# Interface mutations in a minibinder against a pyrin domain-containing protein

Target, a pyrin domain-containing protein from Cyprinoidei: MGIFSLILLVNSLKELLEAELKEFQWHLQKDHECISKSDMEKQNRVKTVDKIMACFRPEEAVKITVDILRKMNQNNLAEQLENKHKKGNV

Starting minibinder, 89 residues: SPEEEYLRNKKLMQKYLKELAKAFKAGKVDEAIARKAYRVVQLTYDVGTSEDEGIELIQNTSKYYATGDDKYRKKALKKIKKFQKELNQ

Here is the predicted structure of the unmutated complex.
């Protein structure tokens, strides 16, 4: 995954309110052993993306992010991310 | 120490901002420059500057790279200069 995929993930998390970011981080640490509660404590959007990319292969990072957004009923954001990833991943 | 780490991160951010300013002024923004812009946003928290402004920098960087549209170059350069001023460059 190139740098532009990293930027794409950050762009998706930028659209979340602070409370929604905390919900995203809760799902992230709940669903994945590589990411702990302490990893997500007081974390900003960029550090959250950096941790995802440290734990997962690029394609998995996008799928995980889309999945969590859908669990949160952020379906428009999930669709936008999925579509942008498909177009940029040739 | 915390003070030493802050000074190290500030100097690193200043270095990348100088390189970014040169690249955006020349209109020569490639993947390596985009990586340096990302490094800048990573440093915003540690240096006490705005992460949101840093995210806007990388947004304009990626849009300029993808489109070549000069408005994104100008917006990115504006953010770079704002950070430089905050860090006394």
């Amino acid at each position: 995954m190139g740098i532009f995929s990293l930027i794409l993930l950050v762009n998706s998390l930028k659209e979340l309110l602070e409370a929604e970011l905390k919900e995203f981080q809760w799902h992230l640490q709940k669903d994945h052993e590589c990411i702990s509660k302490s990893d997500m404590e007081k974390q900003n959007r960029v550090k959250t993306v950096d941790k995802i990319m440290a734990c997962f292969r690029p394609e998995e990072a996008v799928k995980i992010t889309v999945d969590i957004l859908r669990k949160m009923n952020q379906n428009n954001l999930a669709e936008q991310l999925e579509n942008k990833h498909k177009k940029g991943n040739v | 120490s915390p003070e030493e780490e802050y000074l190290r991160n500030k100097k690193l951010m200043q270095k990348y901002l100088k390189e970014l300013a040169k690249a955006f002024k020349a209109g020569k923004v490639d993947e390596a420059i985009a990586r340096k812009a990302y490094r800048v946003v990573q440093l915003t928290y540690d240096v006490g500057t705005s992460e949101d402004e840093g995210i806007e920098l990388i947004q304009n960087t990626s849009k300029y790279y993808a489109t070549g549209d000069d408005k994104y170059r100008k917006k990115a350069l504006k953010k770079i200069k704002k950070f430089q001023k905050e860090l006394n460059q």

The site on the target combined a hydrophobic patch (Ile3, Phe4, Leu6, Ile7, Val10 and Val46) with polar residues, including Asn11, Lys14, Asn44, Lys47 and Asp50. The binder covered it with helices 2 and 3. All structures and outcomes here were predicted rather than measured, and real binding may differ. Each candidate was made from the working design, the best so far, and its mutations were retained only if it outperformed that design.

## Helix 2 and the adjoining end of helix 3

Y45Q/E51W came out far behind the starting design in the prediction. Binder Glu51 had hydrogen-bonded to target Asn44 and the backbone of Val46, whereas binder Tyr45 had only grazed the target. The candidate could not be placed reliably. A bulky indole may have been a poor substitute for the carboxylate, but the two mutations were not separated.

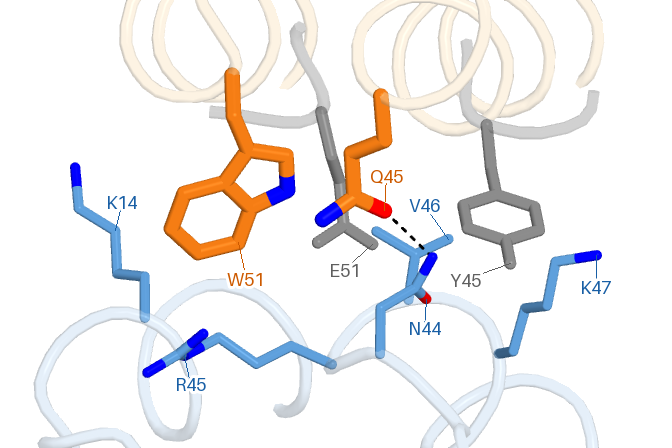
Y45Q/E51W near target Asn44, Arg45, Val46 and Lys47, with old side chains in gray, new ones in orange and target residues in blue. Dashes in these pictures mark polar contacts in a single prediction; some don't hold up in repeat predictions, and the text doesn't count them.

Q42R underperformed in silico. The hydrogen bond from binder Gln42 to target Asp50 became a salt bridge, but binder Ile55 lost its packing against target Val46. Accommodating the longer arginine may have cost more in nearby fit than the charge pair returned.

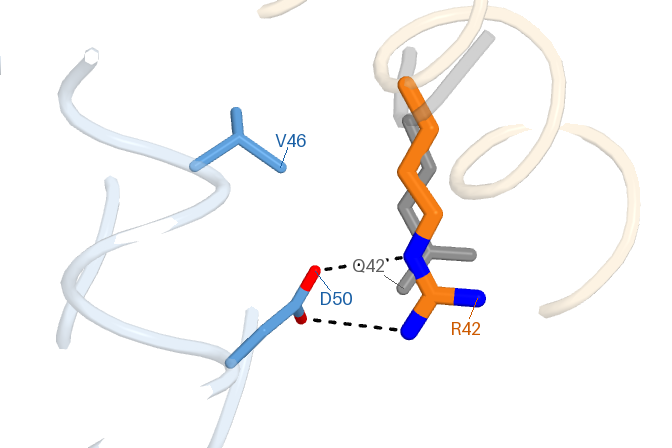
Q42R beside target Val46 and Asp50.

E31L left predicted affinity essentially unchanged and was not retained. Binder Glu31 had rested against target Ile3. Leucine lay against target Phe4 instead, while binder Ala34 lost contact with that ring, suggesting that packing was redistributed without a net gain.

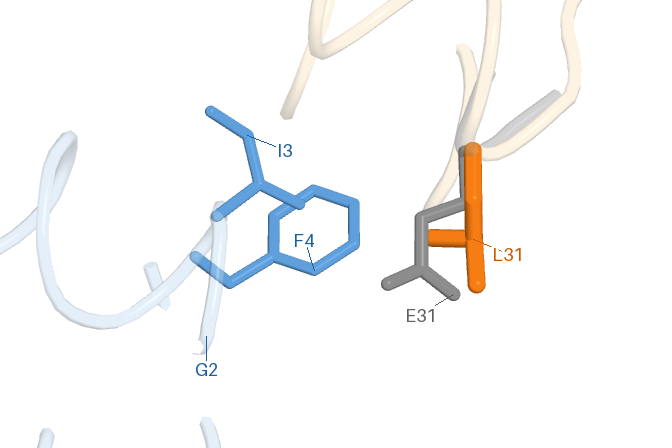
E31L with target Gly2, Ile3 and Phe4.

With Y38M/E56T, the modelled interface deteriorated sharply, and no dependable binding arrangement emerged. Binder Tyr38 had covered target Ile3, Leu6 and Val10 while hydrogen-bonding to Asp50, a dual role that methionine cannot reproduce. Binder Glu56 had only brushed target Lys14, so loss of the tyrosine was the likelier cause, although it was not tested alone.

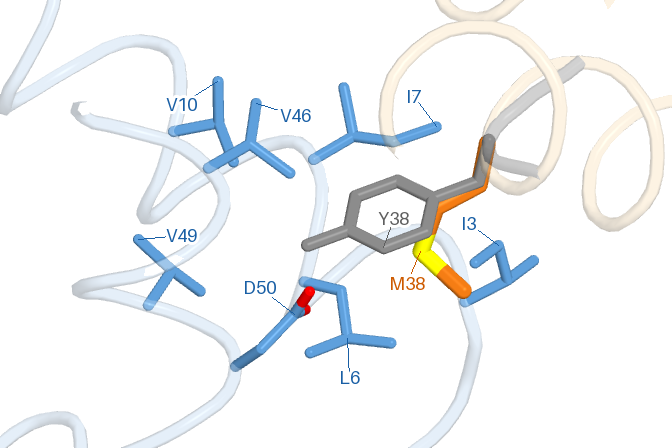
Y38M overlaid on the earlier design's pose, among target Ile3, Leu6, Val10 and Asp50.

## Helix 3 and the surface around target Ile7 and Val46

I58L increased predicted affinity and gave the new working design. Binder Ile58 had touched target Ile7 and Val10, and leucine kept only Ile7. Elsewhere, binder Gln42 gained packing against target Val46 and binder Glu56 formed a salt bridge with target Lys14, although binder Glu51 lost its hydrogen bond to target Asn44. The differently branched side chain may have let the helices settle more favorably.

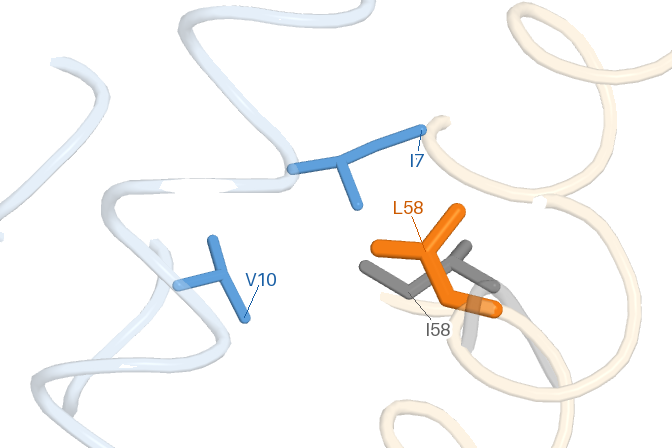
I58L next to target Ile7 and Val10.

Y45G/E51S was far inferior to this working design by the score. Binder Glu51 had lain along target Asn44, Arg45 and Val46 and hydrogen-bonded to the Val46 backbone. Serine offered only a hydrogen bond to Asn44, glycine made no lasting contact, and the salt bridges from binder Asp52 and Glu56 to target Lys14 disappeared. Shorter reach at position 51 and a helix loosened by glycine could both have contributed.

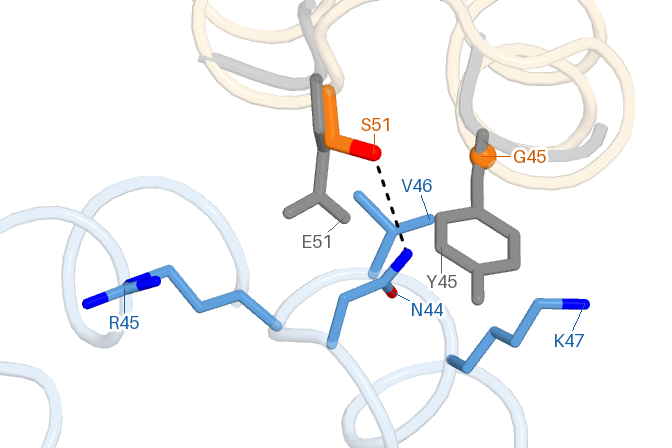
Y45G/E51S with target Asn44, Arg45, Val46 and Lys47.

Predicted affinity decreased with E51D. Aspartate hydrogen-bonded to target Asn44 but gave up the glutamate's packing and backbone bond. Both salt bridges to target Lys14 were also lost, as was the contact between binder Gln42 and target Val46. Because the charge was preserved, the result pointed to side-chain length.

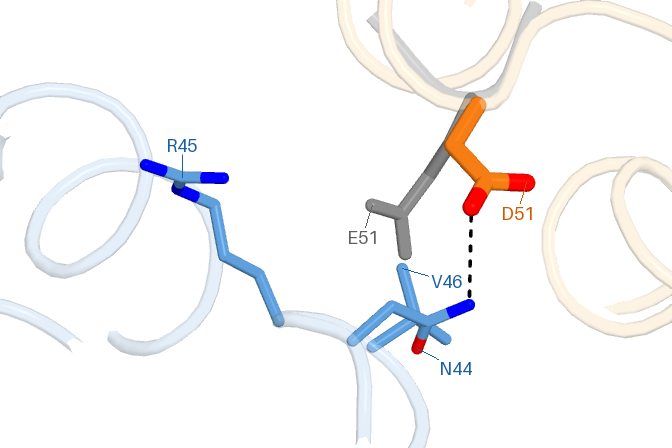
E51D beside target Asn44, Arg45 and Val46.

## The faces opposite target Asp50, Asn11 and Phe4

Q42H/Q59L underperformed by a wide margin in silico. Binder His42 kept the glutamine's contacts with target Val46 and Asp50 and also reached Lys47. Binder Leu59 lay against target Asn11 but could not supply the hydrogen bond that Gln59 had made. Binder Tyr38 gained a bond to the backbone of target Val46, while binder Glu51 lost its hold on that residue. Neither mutation could be assigned the decline alone.

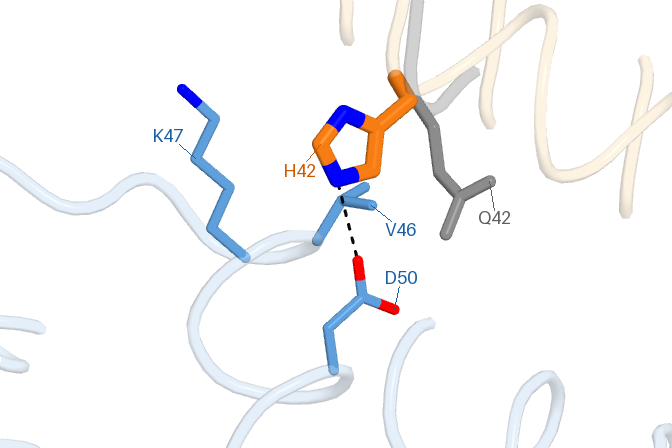
Q42H with target Val46, Lys47 and Asp50.

Q59W caused a large decrease in predicted affinity. Binder Gln59 had hydrogen-bonded to target Asn11 and leaned against Lys14, whereas tryptophan scarcely met either. The salt bridge from binder Asp52 to that lysine was lost too. This polar edge appeared to suit a flexible amide better than a large ring.

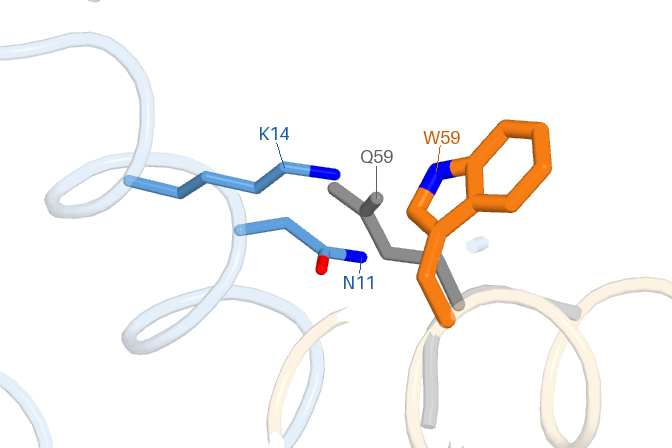
Q59W near target Asn11 and Lys14.

The S62F candidate came out behind in the prediction. Binder Ser62 had touched target Ile7 and Val90, and phenylalanine spread across Ile3, Phe4 and Ile7. However, binder Tyr38 lost its packing against target Ile3 and Val10 while gaining a backbone bond to Val46, and binder Glu56 lost its salt bridge. The added ring probably crowded a patch that was already occupied.

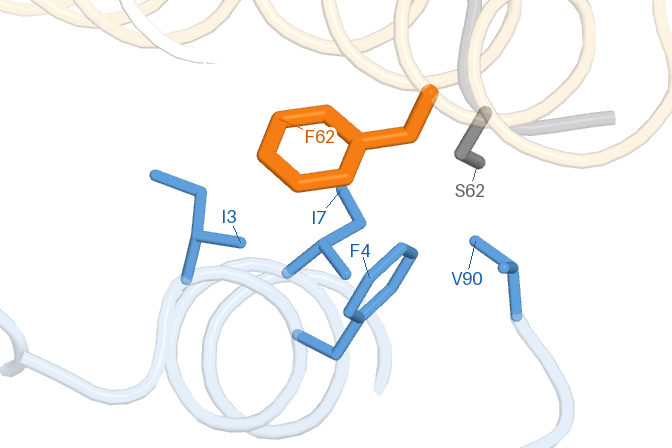
S62F among target Ile3, Phe4, Ile7 and Val90.

## The rim around target Lys14 and Asn44

The modelled interface deteriorated greatly with D52H. Binder Asp52 had formed a salt bridge with target Lys14, which the largely neutral histidine hardly contacted. The hydrogen bond between binder Gln59 and target Asn11 also disappeared, suggesting that the charge pair helped align neighboring contacts.

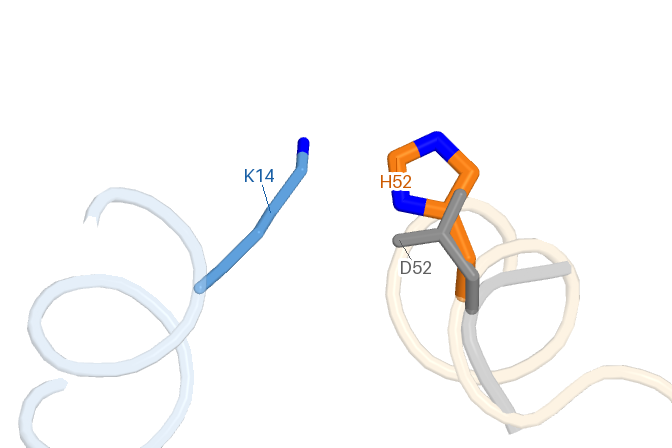
D52H and target Lys14.

D52E was inferior by the score. Glutamate preserved the charge of the binder's aspartate but made no stable target contact. Binder Glu56 lost its salt bridge to target Lys14, and binder Gln59 its hydrogen bond to target Asn11. Position 52 therefore seemed to need the shorter acid, the reverse of position 51.

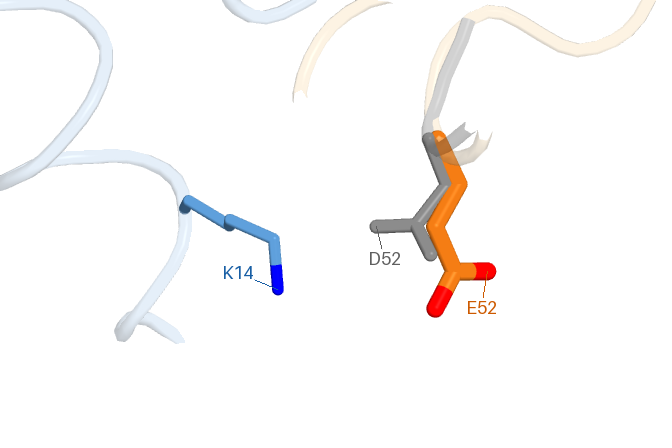
D52E and target Lys14.

E51Q lowered predicted affinity. Glutamine still touched target Val46 but lacked the glutamate's backbone bond and its packing against Asn44 and Arg45. Binder Tyr45 gained contact with target Lys47, but binder Tyr38 and Gln42 lost packing against target Val46, and the salt bridge from binder Glu56 broke. Together with E51D, this implied that both length and a carboxylate mattered, plausibly to accept a hydrogen bond from a backbone NH group.

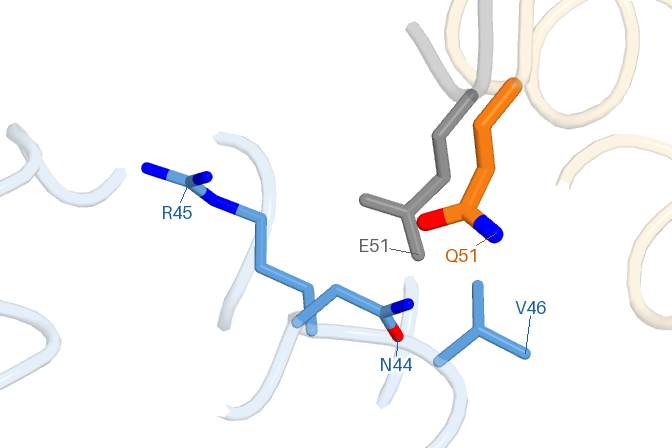
E51Q with target Asn44, Arg45 and Val46.

E56V/L58R fell far behind in the prediction, and its position on the target was uncertain. The mutations removed the salt bridge from binder Glu56 to target Lys14 and put a charge where binder Leu58 had met target Ile7. Either the lost ion pair or the cost of burying arginine could have been responsible.

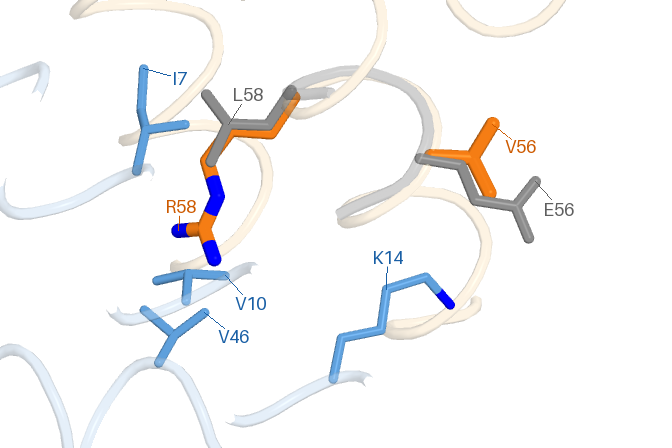
E56V/L58R superimposed on the earlier design's pose, with target Ile7, Val10, Lys14 and Val46.

Y45D outperformed the working design in silico and was retained alongside I58L. Binder Tyr45 had only skimmed target Asn44 and Lys47, whereas aspartate hydrogen-bonded to Asn44. This bond, perhaps aided by the nearby positive charge of target Lys47, apparently outweighed the loss of packing between binder Gln42 and target Val46.

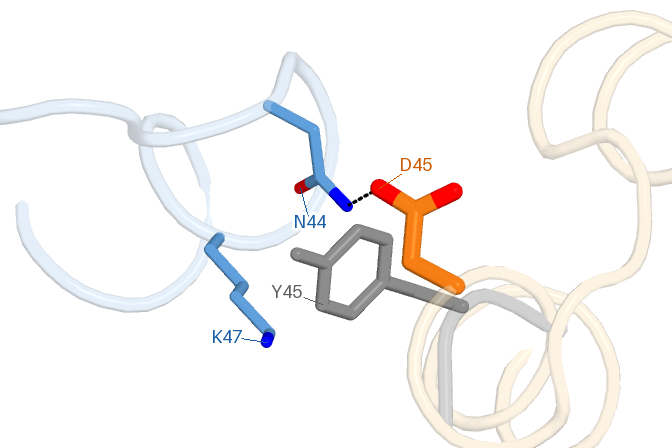
Y45D beside target Asn44 and Lys47.

## The hydrophobic patch at target Phe4 and Ile7

With A34L/Y65H, the modelled interface improved, and both mutations entered the working design. Binder Ala34 had touched target Ile3 and Phe4, while leucine reached Phe4 and Ile7. Binder His65 stayed against target Phe4 as the tyrosine had, and binder Glu31 shifted from target Ile3 to Phe4. Fuller enclosure of that ring was a plausible explanation, but the share of each mutation remained unknown.

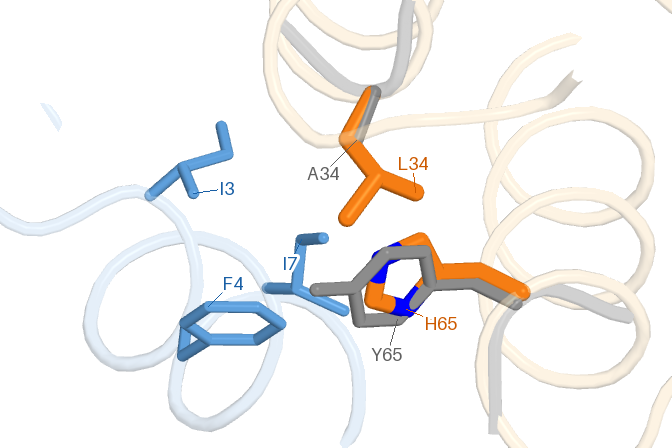
A34L/Y65H around target Ile3, Phe4 and Ile7.

S62V came out level in the prediction and was not adopted. Valine kept the serine's contact with target Ile7 and added Val90, but binder Leu34 no longer reached target Ile7. The gain and loss may have cancelled.

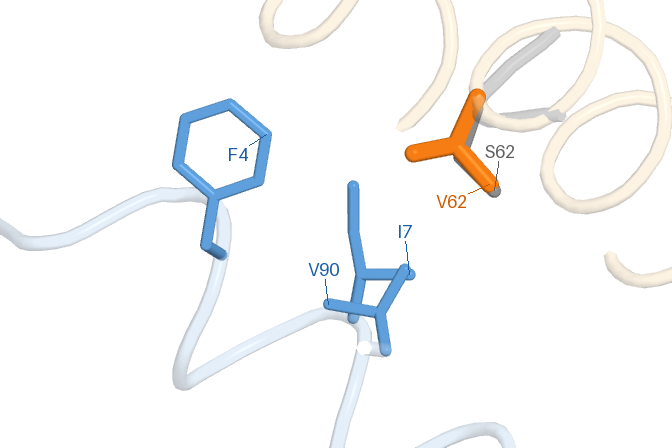
S62V with target Phe4, Ile7 and Val90.

## The interface as a whole

The best design overall carried A34L/Y45D/I58L/Y65H. It came out far ahead of the starting design in the prediction, and its interface was modelled with confidence.

Final sequence: SPEEEYLRNKKLMQKYLKELAKAFKAGKVDEAILRKAYRVVQLTDDVGTSEDEGIELLQNTSKYHATGDDKYRKKALKKIKKFQKELNQ

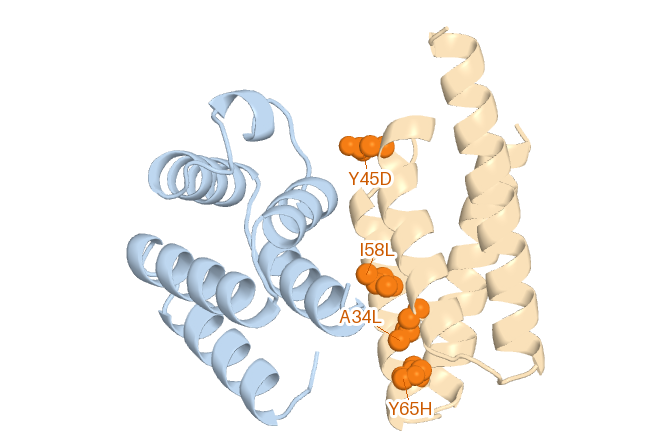
The final complex, with the target in pale blue, the binder in pale orange and the side chains of A34L/Y45D/I58L/Y65H as orange spheres.

The predictions favored a binder with a closely fitted hydrophobic center. Its Tyr38 both covered the target's nonpolar patch and hydrogen-bonded to target Asp50, supported by aliphatic side chains at binder positions 41, 55 and 58, with leucine preferred at 58. Binder Leu34 and His65 were favored as a pair around target Phe4, and position 62 suited a small residue such as serine or valine.

Around this center, the predictions favored polar groups of specific reach. Binder Gln42 and Gln59 served target Asp50 and Asn11, respectively, and binder Glu51 engaged the backbone of target Arg45 and Val46. Binder Asp45 and Asp46 met target Asn44 and Lys47, while binder Asp52 and Glu56 paired with target Lys14. The changes to avoid, by these predictions, were neutralizing or resizing the acids at binder positions 51 and 52, placing arginine at 42, and introducing large aromatic rings at 59 or 62.